# Shaping a nanobody against the ribosomal silencing factor RsfS

The target, RsfS from Bacteroidota: MGENNPELVASKELVNTIVEGIQEKKGANITILDLRKIENMIAEYFVICDGDSNVHVDALSDSVEEVVRRDAGEKPFHVEGKQNAEWILLDYMNVVVHVFQKQVRNYYNLEELWADAGRTDIENLF

The starting nanobody (VHH): QVQLVESGGGLVQAGGSLRLSCAASGFTFRTSNVAWFRRAPGKEREFVAAIHVLLGYATYADSVKGRFTISRDHAKNTVSLQMNSLRPEDTAVYYCAATERRDIDVYSEDEYDYWGQGTRVTVSA

Here is the predicted structure of the unmutated complex.
């Protein structure tokens, strides 16, 4: 699918920049779900990770916003969940970032809900 | 400006099926919680089912689990409720409700900002 498609290249570059933002603050268990082949698509990618506390989750989301703004020039369309930092959602339209506390991630289990998606797991750097 | 319009109600025999649809105009379901509530004659309105459109999570009242399925169709900007194995106690006016807030008590009607006029479902014995 369109490796030379400018929107696809931009989405993949955005995913990579998001991953860098997560890794900067030691976000764990990074999973990328490729949703493009699923019927009635809302977004092209989910990027999912977890932190070990609400403070860590908040720091991860801040890092993603900062790195993406700095290196890709993008701002999220919608941000939700920062007050409690149990699950922060950063909506970049084609890419949606999910930063969870681990127990909350296991409860919602987006990976299972979207099991038909293409899945890439990124090895923890720590 | 924002309108939710329900359709698909009608008369059906017990054990039968109906599919309700909720269409939105002036508003696109994306980061929305969308719910079905129902009001039986002489009773207060009660929660039936909800879905978060972007995330795909569905929640059901205990009385409908296994019989009803809530789903979404992004291309048509609709949310549907498939109702199988209908019982006379499912007789009610069914309402579609929506909000753009993720972190809500999905069971509480006070959380929803937009409401349809309702569609009548009658299940005969």
């Amino acid at each position: 699918m369109g490796e030379n498609n400018p929107e696809l290249v931009a989405s993949k570059e955005l995913v990579n920049t998001i991953v860098e933002g997560i890794q900067e603050k030691k976000g764990a268990n990074i999973t990328i779900l490729d949703l493009r082949k699923i019927e009635n698509m809302i977004a092209e990618y989910f990027v999912i990770c977890d932190g070990d506390s609400n403070v860590h989750v908040d720091a991860l989301s801040d890092s993603v916003e900062e790195v993406v703004r700095r290196d890709a020039g993008e701002k999220p369309f919608h941000v939700e969940g920062k007050q409690n930092a149990e699950w922060i959602l950063l909506d970049y339209m084609n890419v949606v970032v999910h930063v969870f506390q681990k127990q909350v991630r296991n409860y919602y289990n987006l990976e299972e809900l979207w099991a038909d998606a293409g899945r890439t797991d990124i090895e923890n750097l720590f | 400006q924002v309108q939710l319009v329900e359709s698909g109600g009608g008369l059906v025999q017990a054990g039968g099926s109906l599919r309700l649809s909720c269409a939105a105009s002036g508003f696109t379901f994306r980061t929305s919680n969308v719910a079905w509530f129902r009001r039986a004659p002489g009773k207060e309105r009660e929660f039936v089912a909800a879905i978060h459109v972007l995330l795909g999570y569905a929640t059901y009242a205990d009385s409908v689990k296994g019989r009803f399925t809530i789903s979404r169709d992004h291309a048509k900007n609709t949310v549907s409720l498939q109702m199988n194995s209908l019982r006379p106690e499912d007789t009610a006016v069914y309402y579609c409700a929506a909000t753009e807030r993720r972190d809500i008590d999905v069971y509480s009607e006070d959380e929803y900002d937009y409401w349809g006029q309702g569609t009548r479902v009658t299940v005969s014995a």

The site on RsfS centres on strands that display hydrophobic Phe46, Trp87, Leu89 and Val96 alongside polar His78, Glu80 and Asp91. Helical residues Tyr107, Tyr108, Leu110 and Leu113 extend this surface, and loops contribute Ile42, Met93 and Trp114.

All structures here are computed, and each verdict reflects a predicted interface score, with no affinity measured. Each mutant is built from and compared with the reference, the best design up to that point. Numbering runs sequentially along each chain and follows no antibody scheme.

## 1. Tyr57 to Arg

The nanobody's Tyr57, in CDR2, rests against target Tyr108, Leu110 and Leu113 and hydrogen-bonds to the Tyr108 backbone. With arginine here, the modelled interface deteriorates sharply. The mutant cannot be placed reliably, probably because a flexible, charged side chain is a poor substitute for a ring on this hydrophobic patch.

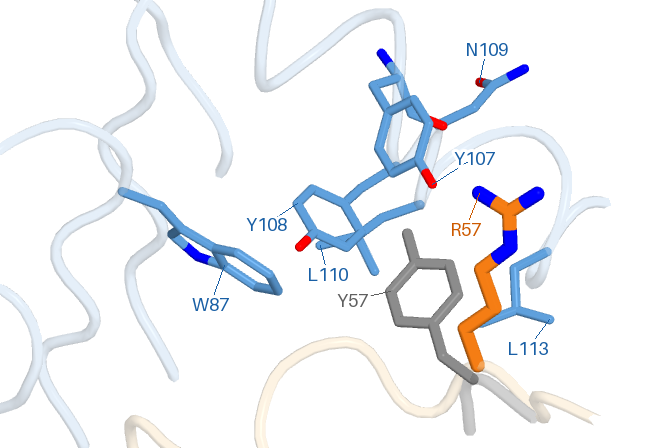
Tyr57 to Arg overlaid on the reference pose, with the old side chain gray, the new one orange and target residues, including Tyr108, Leu110 and Leu113, blue. Dashes in these pictures mark polar contacts in a single prediction; a bond that most other predictions lack is treated as absent in the text.

## 2. Arg30 to Ile

In CDR1, Arg30 forms a salt bridge with target Asp91, leans on Ile42 and hydrogen-bonds to the backbones of Ile42 and Met93. The isoleucine mutant is far inferior by the score and has no dependable pose. Isoleucine's side chain offers neither charge nor hydrogen bonds, which likely leaves those polar partners unserved.

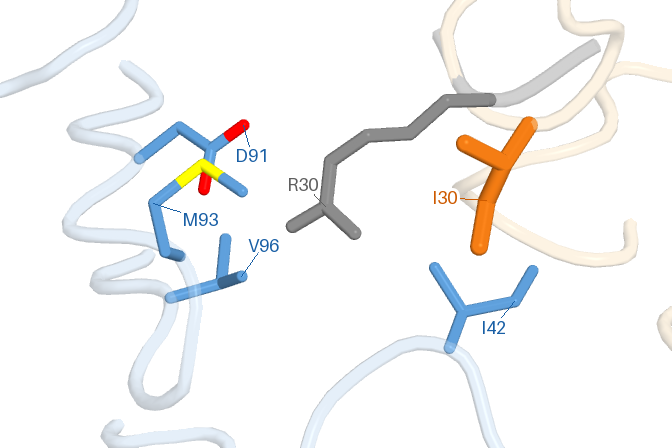
Arg30 to Ile on the reference pose, near target Ile42, Asp91 and Met93.

## 3. Tyr57 to Thr and Arg101 to Glu

This mutant replaces the ring lying on the target's helical patch and reverses the charge of CDR3's Arg101, which only grazes target Glu80. The modelled interface deteriorates badly, and no convincing arrangement emerges. Threonine may be too short to cover the patch, and glutamate may repel Glu80, but the two effects cannot be separated.

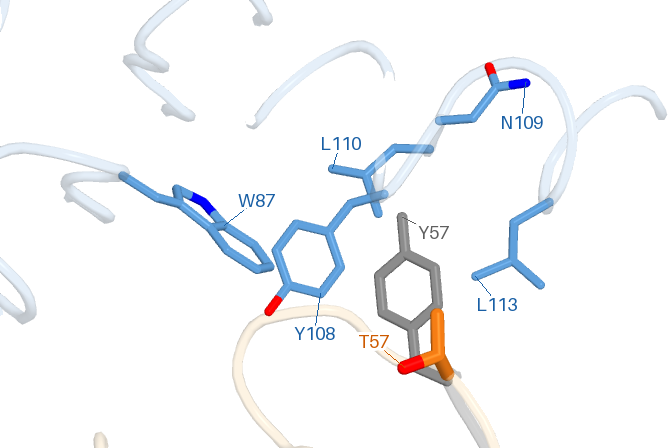
Tyr57 to Thr on the reference pose, beside target Tyr108, Leu110 and Leu113.

## 4. Gly56 to Phe

Gly56 in CDR2 makes only glancing contact with target Leu113. Phenylalanine in its place is inferior by the score, and the nanobody's position becomes uncertain. Glycine permits backbone angles that other residues resist, so the substitution may distort the loop.

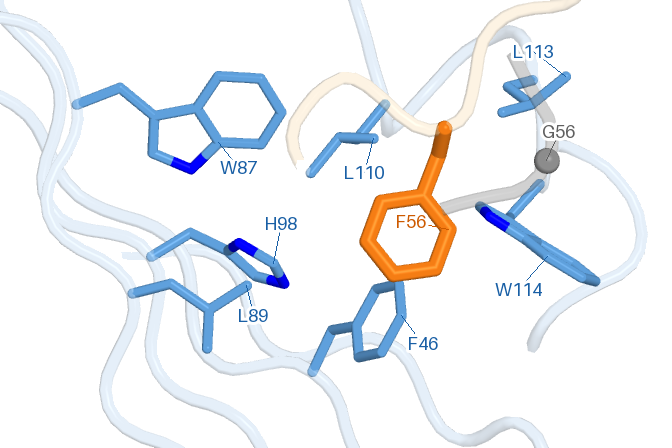
Gly56 to Phe on the reference pose, among target residues including Phe46, Leu113 and Trp114.

## 5. Leu54 to Ser

CDR2's Leu54 nestles against target Ile42 and Val96. Serine makes the mutant markedly inferior by the score. No trustworthy pose results, plausibly because a small polar group cannot fill the nonpolar space that leucine occupies.

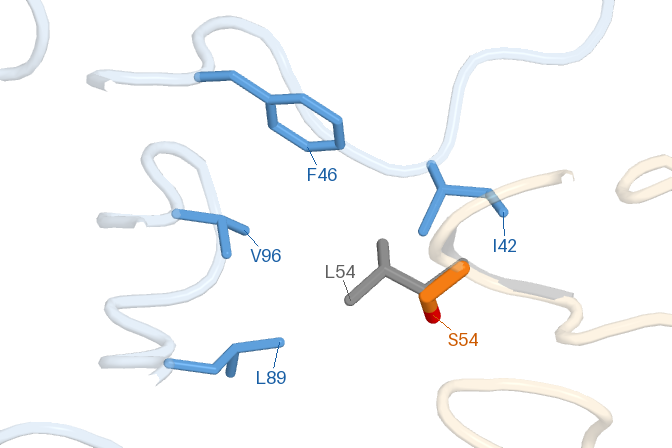
Leu54 to Ser on the reference pose, with target Ile42, Phe46, Leu89 and Val96.

## 6. Leu55 to Ile

Leu55, also in CDR2, touches target Trp87, while its backbone hydrogen-bonds to Trp114. With isoleucine, the modelled interface improves greatly, and this mutant becomes the reference.

Ile55 keeps both interactions and also reaches target Leu89 and Leu110. The two isomers differ in where they branch, so the gain probably comes from shape: branching closer to the backbone seems to suit the hydrophobic surface where strands and helix meet.

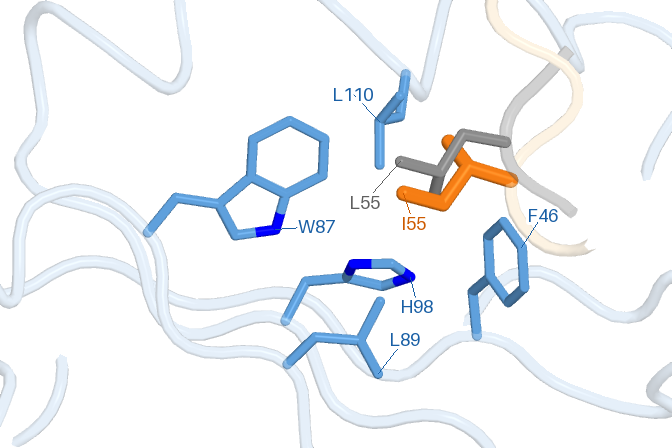
Leu55 to Ile, with target Trp87, Leu89 and Leu110.

## 7. Arg30 to Gly

In the new reference, nanobody Arg30 still pairs with target Asp91, and it both touches Met93 and hydrogen-bonds to its backbone. Cutting it back to glycine causes a steep deterioration of the modelled interface. The complex has no settled geometry, which fits the loss of a polar anchor, though a floppier CDR1 could also contribute.

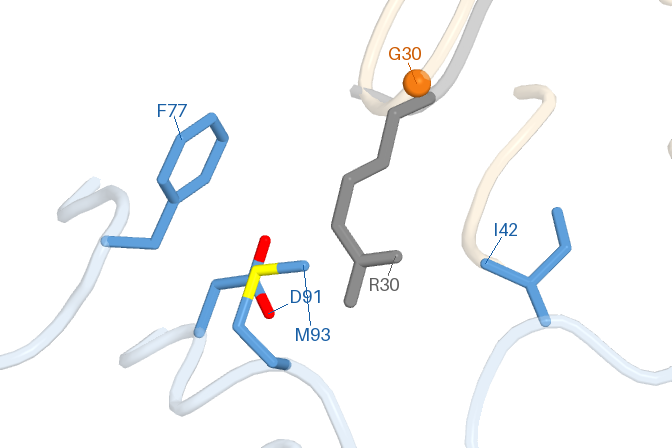
Arg30 to Gly on the reference pose, near target Asp91 and Met93.

## 8. Tyr57 to Asp

The nanobody's Tyr57 now lies against target Tyr108 and Leu113. By the score, aspartate is far inferior, and the mutant finds no reliable placement. Stripping water from a short carboxylate is costly, and these hydrophobic neighbours likely offer little in return.

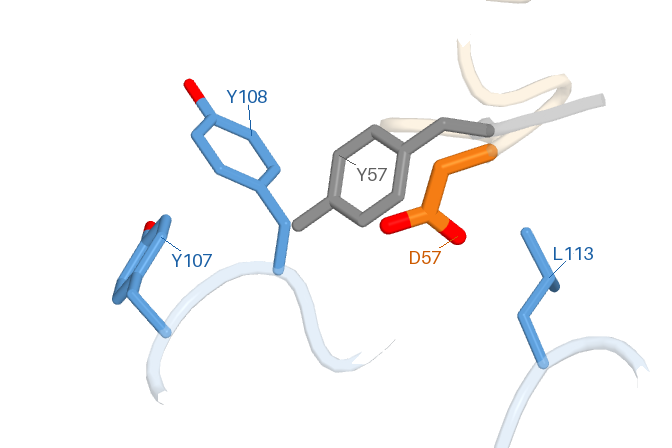
Tyr57 to Asp on the reference pose, facing target Tyr107, Tyr108 and Leu113.

## 9. Arg102 to Tyr

Arg102 in CDR3 runs along target Glu80 and Trp87, making a salt bridge with the former and a hydrogen bond to the backbone of the latter. Tyrosine leaves the score essentially unchanged, so the reference keeps arginine.

Tyr102 contacts target Glu80, Gly81 and Trp87 and hydrogen-bonds to the Glu80 and Trp87 backbones. The salt bridge appears replaceable when other contacts are available.

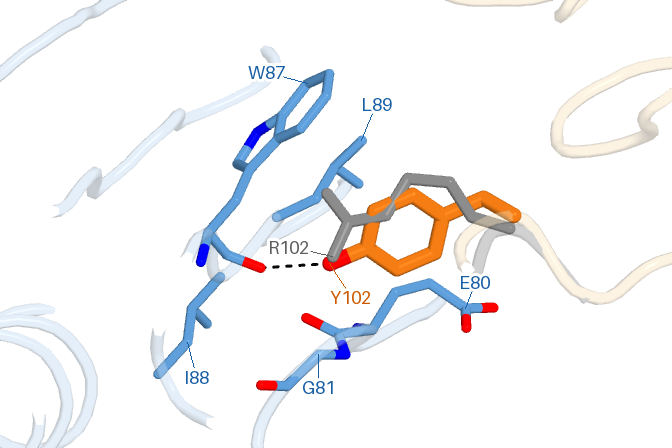
Arg102 to Tyr, beside target Glu80, Gly81 and Trp87.

## 10. Ile55 to Met

The nanobody's Ile55 sits among target Trp87, Leu89 and Leu110. When it becomes methionine, the modelled interface deteriorates.

Met55 retains Trp87, Leu110 and the backbone hydrogen bond to target Trp114, but trades Leu89 for Tyr108. Elsewhere, nanobody Tyr57 loses target Leu113, while nanobody Arg102 gains a hydrogen bond to the target's Glu80 backbone. A longer, unbranched chain may fit less snugly and disturb its neighbours.

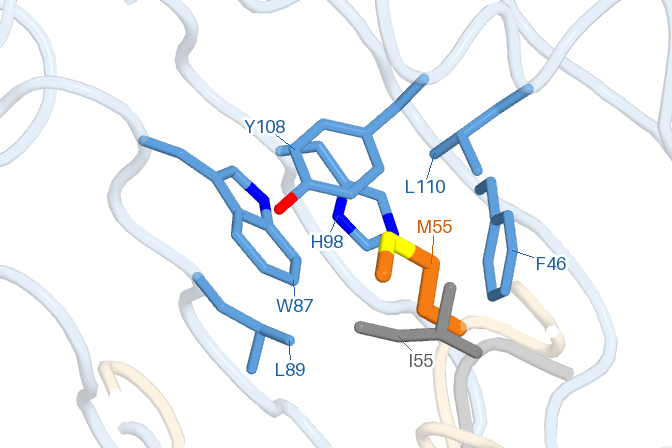
Ile55 to Met, with target Trp87, Leu89, Tyr108 and Leu110.

## 11. Arg30 to Phe

Here an aromatic ring replaces the CDR1 arginine that engages target Asp91 and Met93. The result is greatly inferior by the score, with no credible pose. Bulk alone seems insufficient, presumably because phenylalanine cannot donate a hydrogen bond to Asp91.

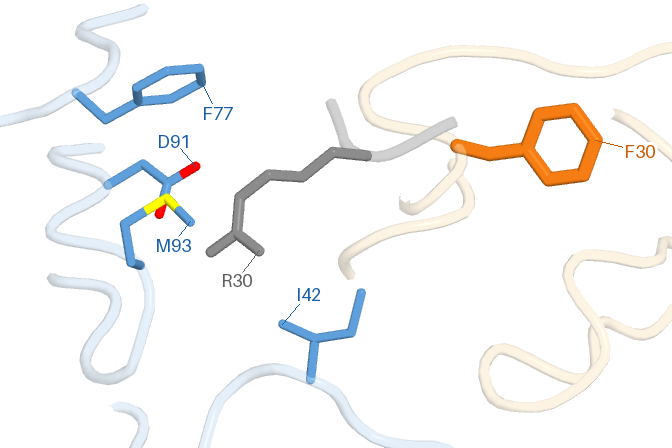
Arg30 to Phe, near target Ile42, Phe77, Asp91 and Met93.

## 12. Leu54 to Pro

Proline takes the place of the CDR2 leucine that meets target Ile42 and Val96. The modelled interface deteriorates severely, leaving the docking unresolved. Although nonpolar, proline has less reach and constrains the backbone, and either property could spoil the fit.

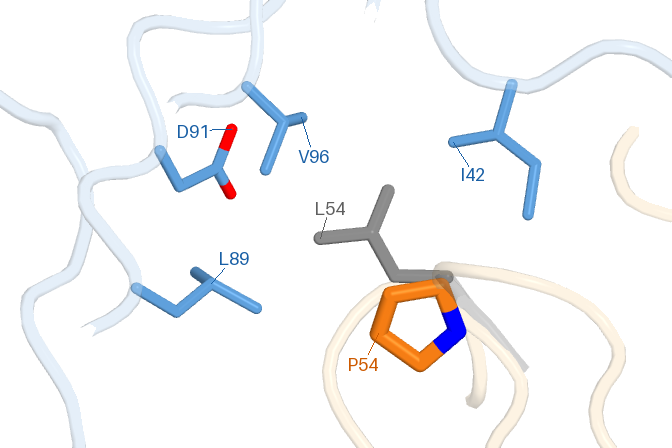
Leu54 to Pro on the reference pose, near target Ile42, Leu89 and Val96.

## 13. Arg30 to His and Arg102 to Met

Both nanobody arginines form salt bridges, Arg30 with target Asp91 and Arg102 with target Glu80. The double mutant scores about level with the reference and is not carried forward.

His30 touches and hydrogen-bonds to Asp91, while Met102 lies against target Glu80, Trp87 and Leu89. CDR2 adjusts too: His52, Ile55 and Tyr57 pick up target Trp87, Phe46 and Tyr107 respectively, while Leu54 loses target Ile42 and Ile55 loses target Leu89. Histidine may preserve the polar link that isoleucine, glycine and phenylalanine cannot make, although a gain from Met102 could be masking a cost.

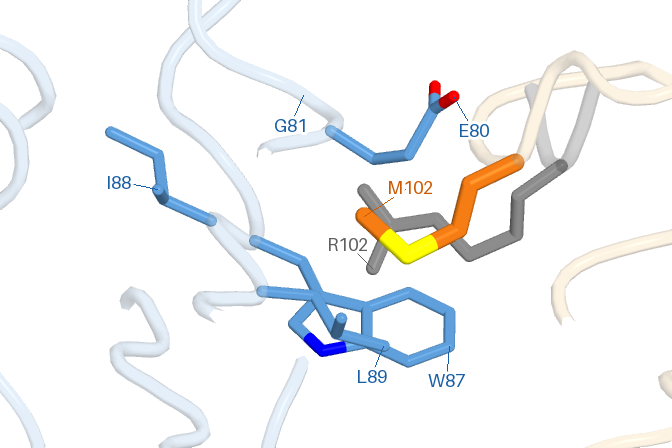
Arg102 to Met, with target Glu80, Trp87 and Leu89.

## 14. Gly56 to Ser

In this reference, nanobody Gly56 just brushes target Leu113 and Trp114. Serine proves far inferior by the score and yields no well-defined complex. Since both small and large replacements do poorly, the loop probably needs glycine's backbone freedom or lacks room for any side chain.

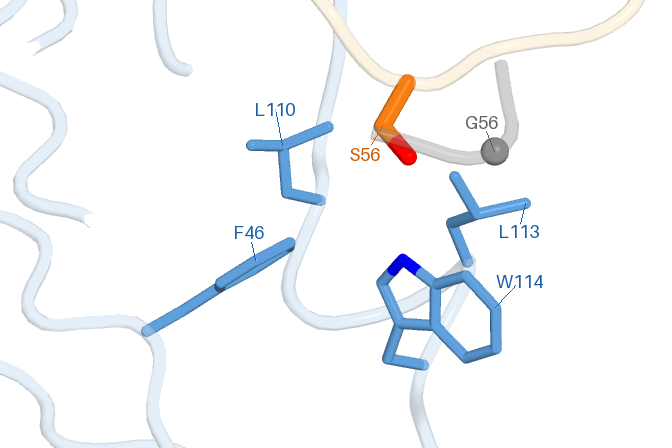
Gly56 to Ser on the reference pose, beside target Leu113 and Trp114.

## 15. Leu54 to Phe and Ile55 to Tyr

These CDR2 neighbours cover the site's hydrophobic centre, Leu54 at target Ile42 and Val96, and Ile55 at target Trp87, Leu89 and Leu110. With both made aromatic, the modelled interface deteriorates drastically. The pose is too uncertain to read contacts from. Adjacent rings may overcrowd the space, but neither mutation can be blamed individually.

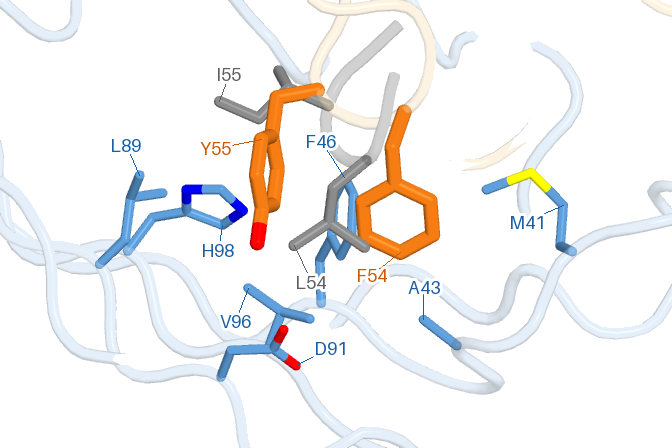
Leu54 to Phe and Ile55 to Tyr, with target Phe46, Leu89, Val96 and His98.

## 16. Thr31 to Glu and Glu100 to Leu

CDR1's Thr31 rests on target His78, and CDR3's Glu100 skims target His78 and Glu80. Changing both gives a mutant that is inferior by a wide margin in the score.

Glu31 ends up near the negative charge of target Asp91, and Leu100 makes no consistent target contact. Nanobody His52 does gain a hydrogen bond to target Glu80. Repulsion from Asp91 is a plausible cause of the decline, though Leu100 may share responsibility.

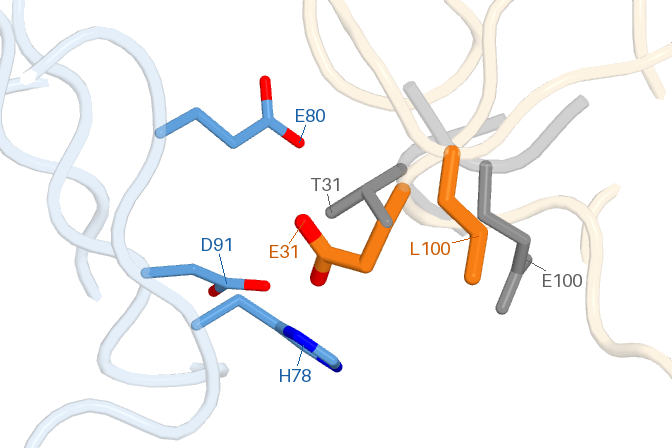
Thr31 to Glu and Glu100 to Leu, with target His78, Glu80 and Asp91.

## 17. Tyr57 to Phe and Arg102 to Val

This mutant removes the hydroxyl from the CDR2 ring on target Tyr108 and Leu113, and shortens the CDR3 residue that bonds to target Glu80 and Trp87. It is far superior by the score and becomes the reference.

Phe57 keeps Tyr108 and Leu113 and adds target Tyr107. Val102 still touches Glu80 and Trp87, without the salt bridge or hydrogen bond. Nanobody Thr31 gains target Leu89 as Ile55 lets go of it, nanobody His52 meets Trp87, and nanobody Leu54 shifts from target Ile42 to Phe46. Less polar side chains may let the loops settle more closely, but the credit belongs to the pair, since neither mutation appears alone.

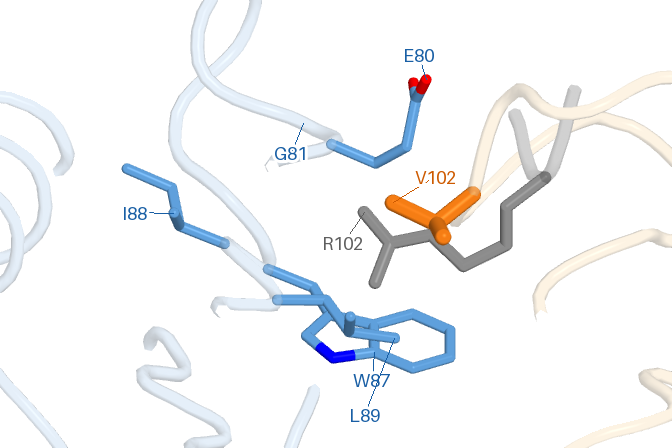
Arg102 to Val, near target Glu80, Gly81 and Trp87.

## The best design and what RsfS wants

Mutant 17 is the best overall and far superior to the start by the score. It carries Leu55 to Ile, Tyr57 to Phe and Arg102 to Val, and its interface is predicted with confidence.

Its sequence: QVQLVESGGGLVQAGGSLRLSCAASGFTFRTSNVAWFRRAPGKEREFVAAIHVLIGFATYADSVKGRFTISRDHAKNTVSLQMNSLRPEDTAVYYCAATERVDIDVYSEDEYDYWGQGTRVTVSA

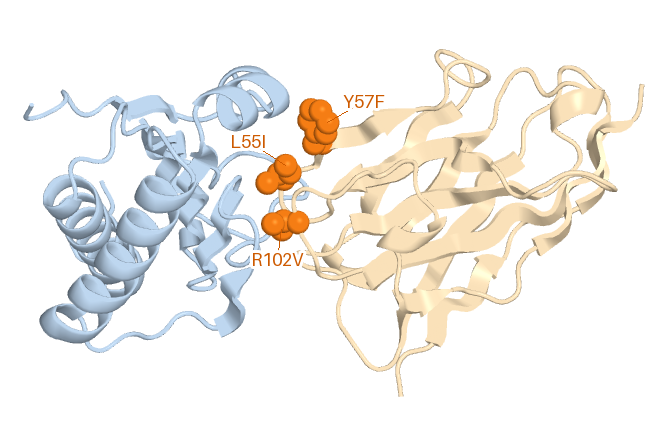
The final complex, with RsfS pale blue, the nanobody pale orange and the side chains that differ from the start as orange spheres.

The predictions favor a closely fitted, hydrophobic CDR2. They prefer leucine at position 54, against target Phe46 and Val96, and isoleucine at 55, against target Phe46, Trp87, Tyr108 and Leu110, with its backbone bonded to Trp114. Glycine does best at 56, and an aromatic ring at 57 covers the target's helical patch.

Around that core, they favor a hydrogen-bond donor facing target Asp91 from position 30, with arginine the best supported. Position 102 accepts varied side chains that lie against target Glu80 and Trp87, and it needs no charge. In the final model, nanobody Thr31 also hydrogen-bonds to target His78, and framework Arg72 and His74 engage the target loop around Asn40.

The predictions argue against charged or small polar residues at 57, a side chain at 56, serine or proline at 54, and nonpolar replacements at 30. Leucine and methionine both trail isoleucine at 55. Paired aromatics at 54 and 55 and an acid at 31 also look best avoided, though that evidence comes only from double mutants.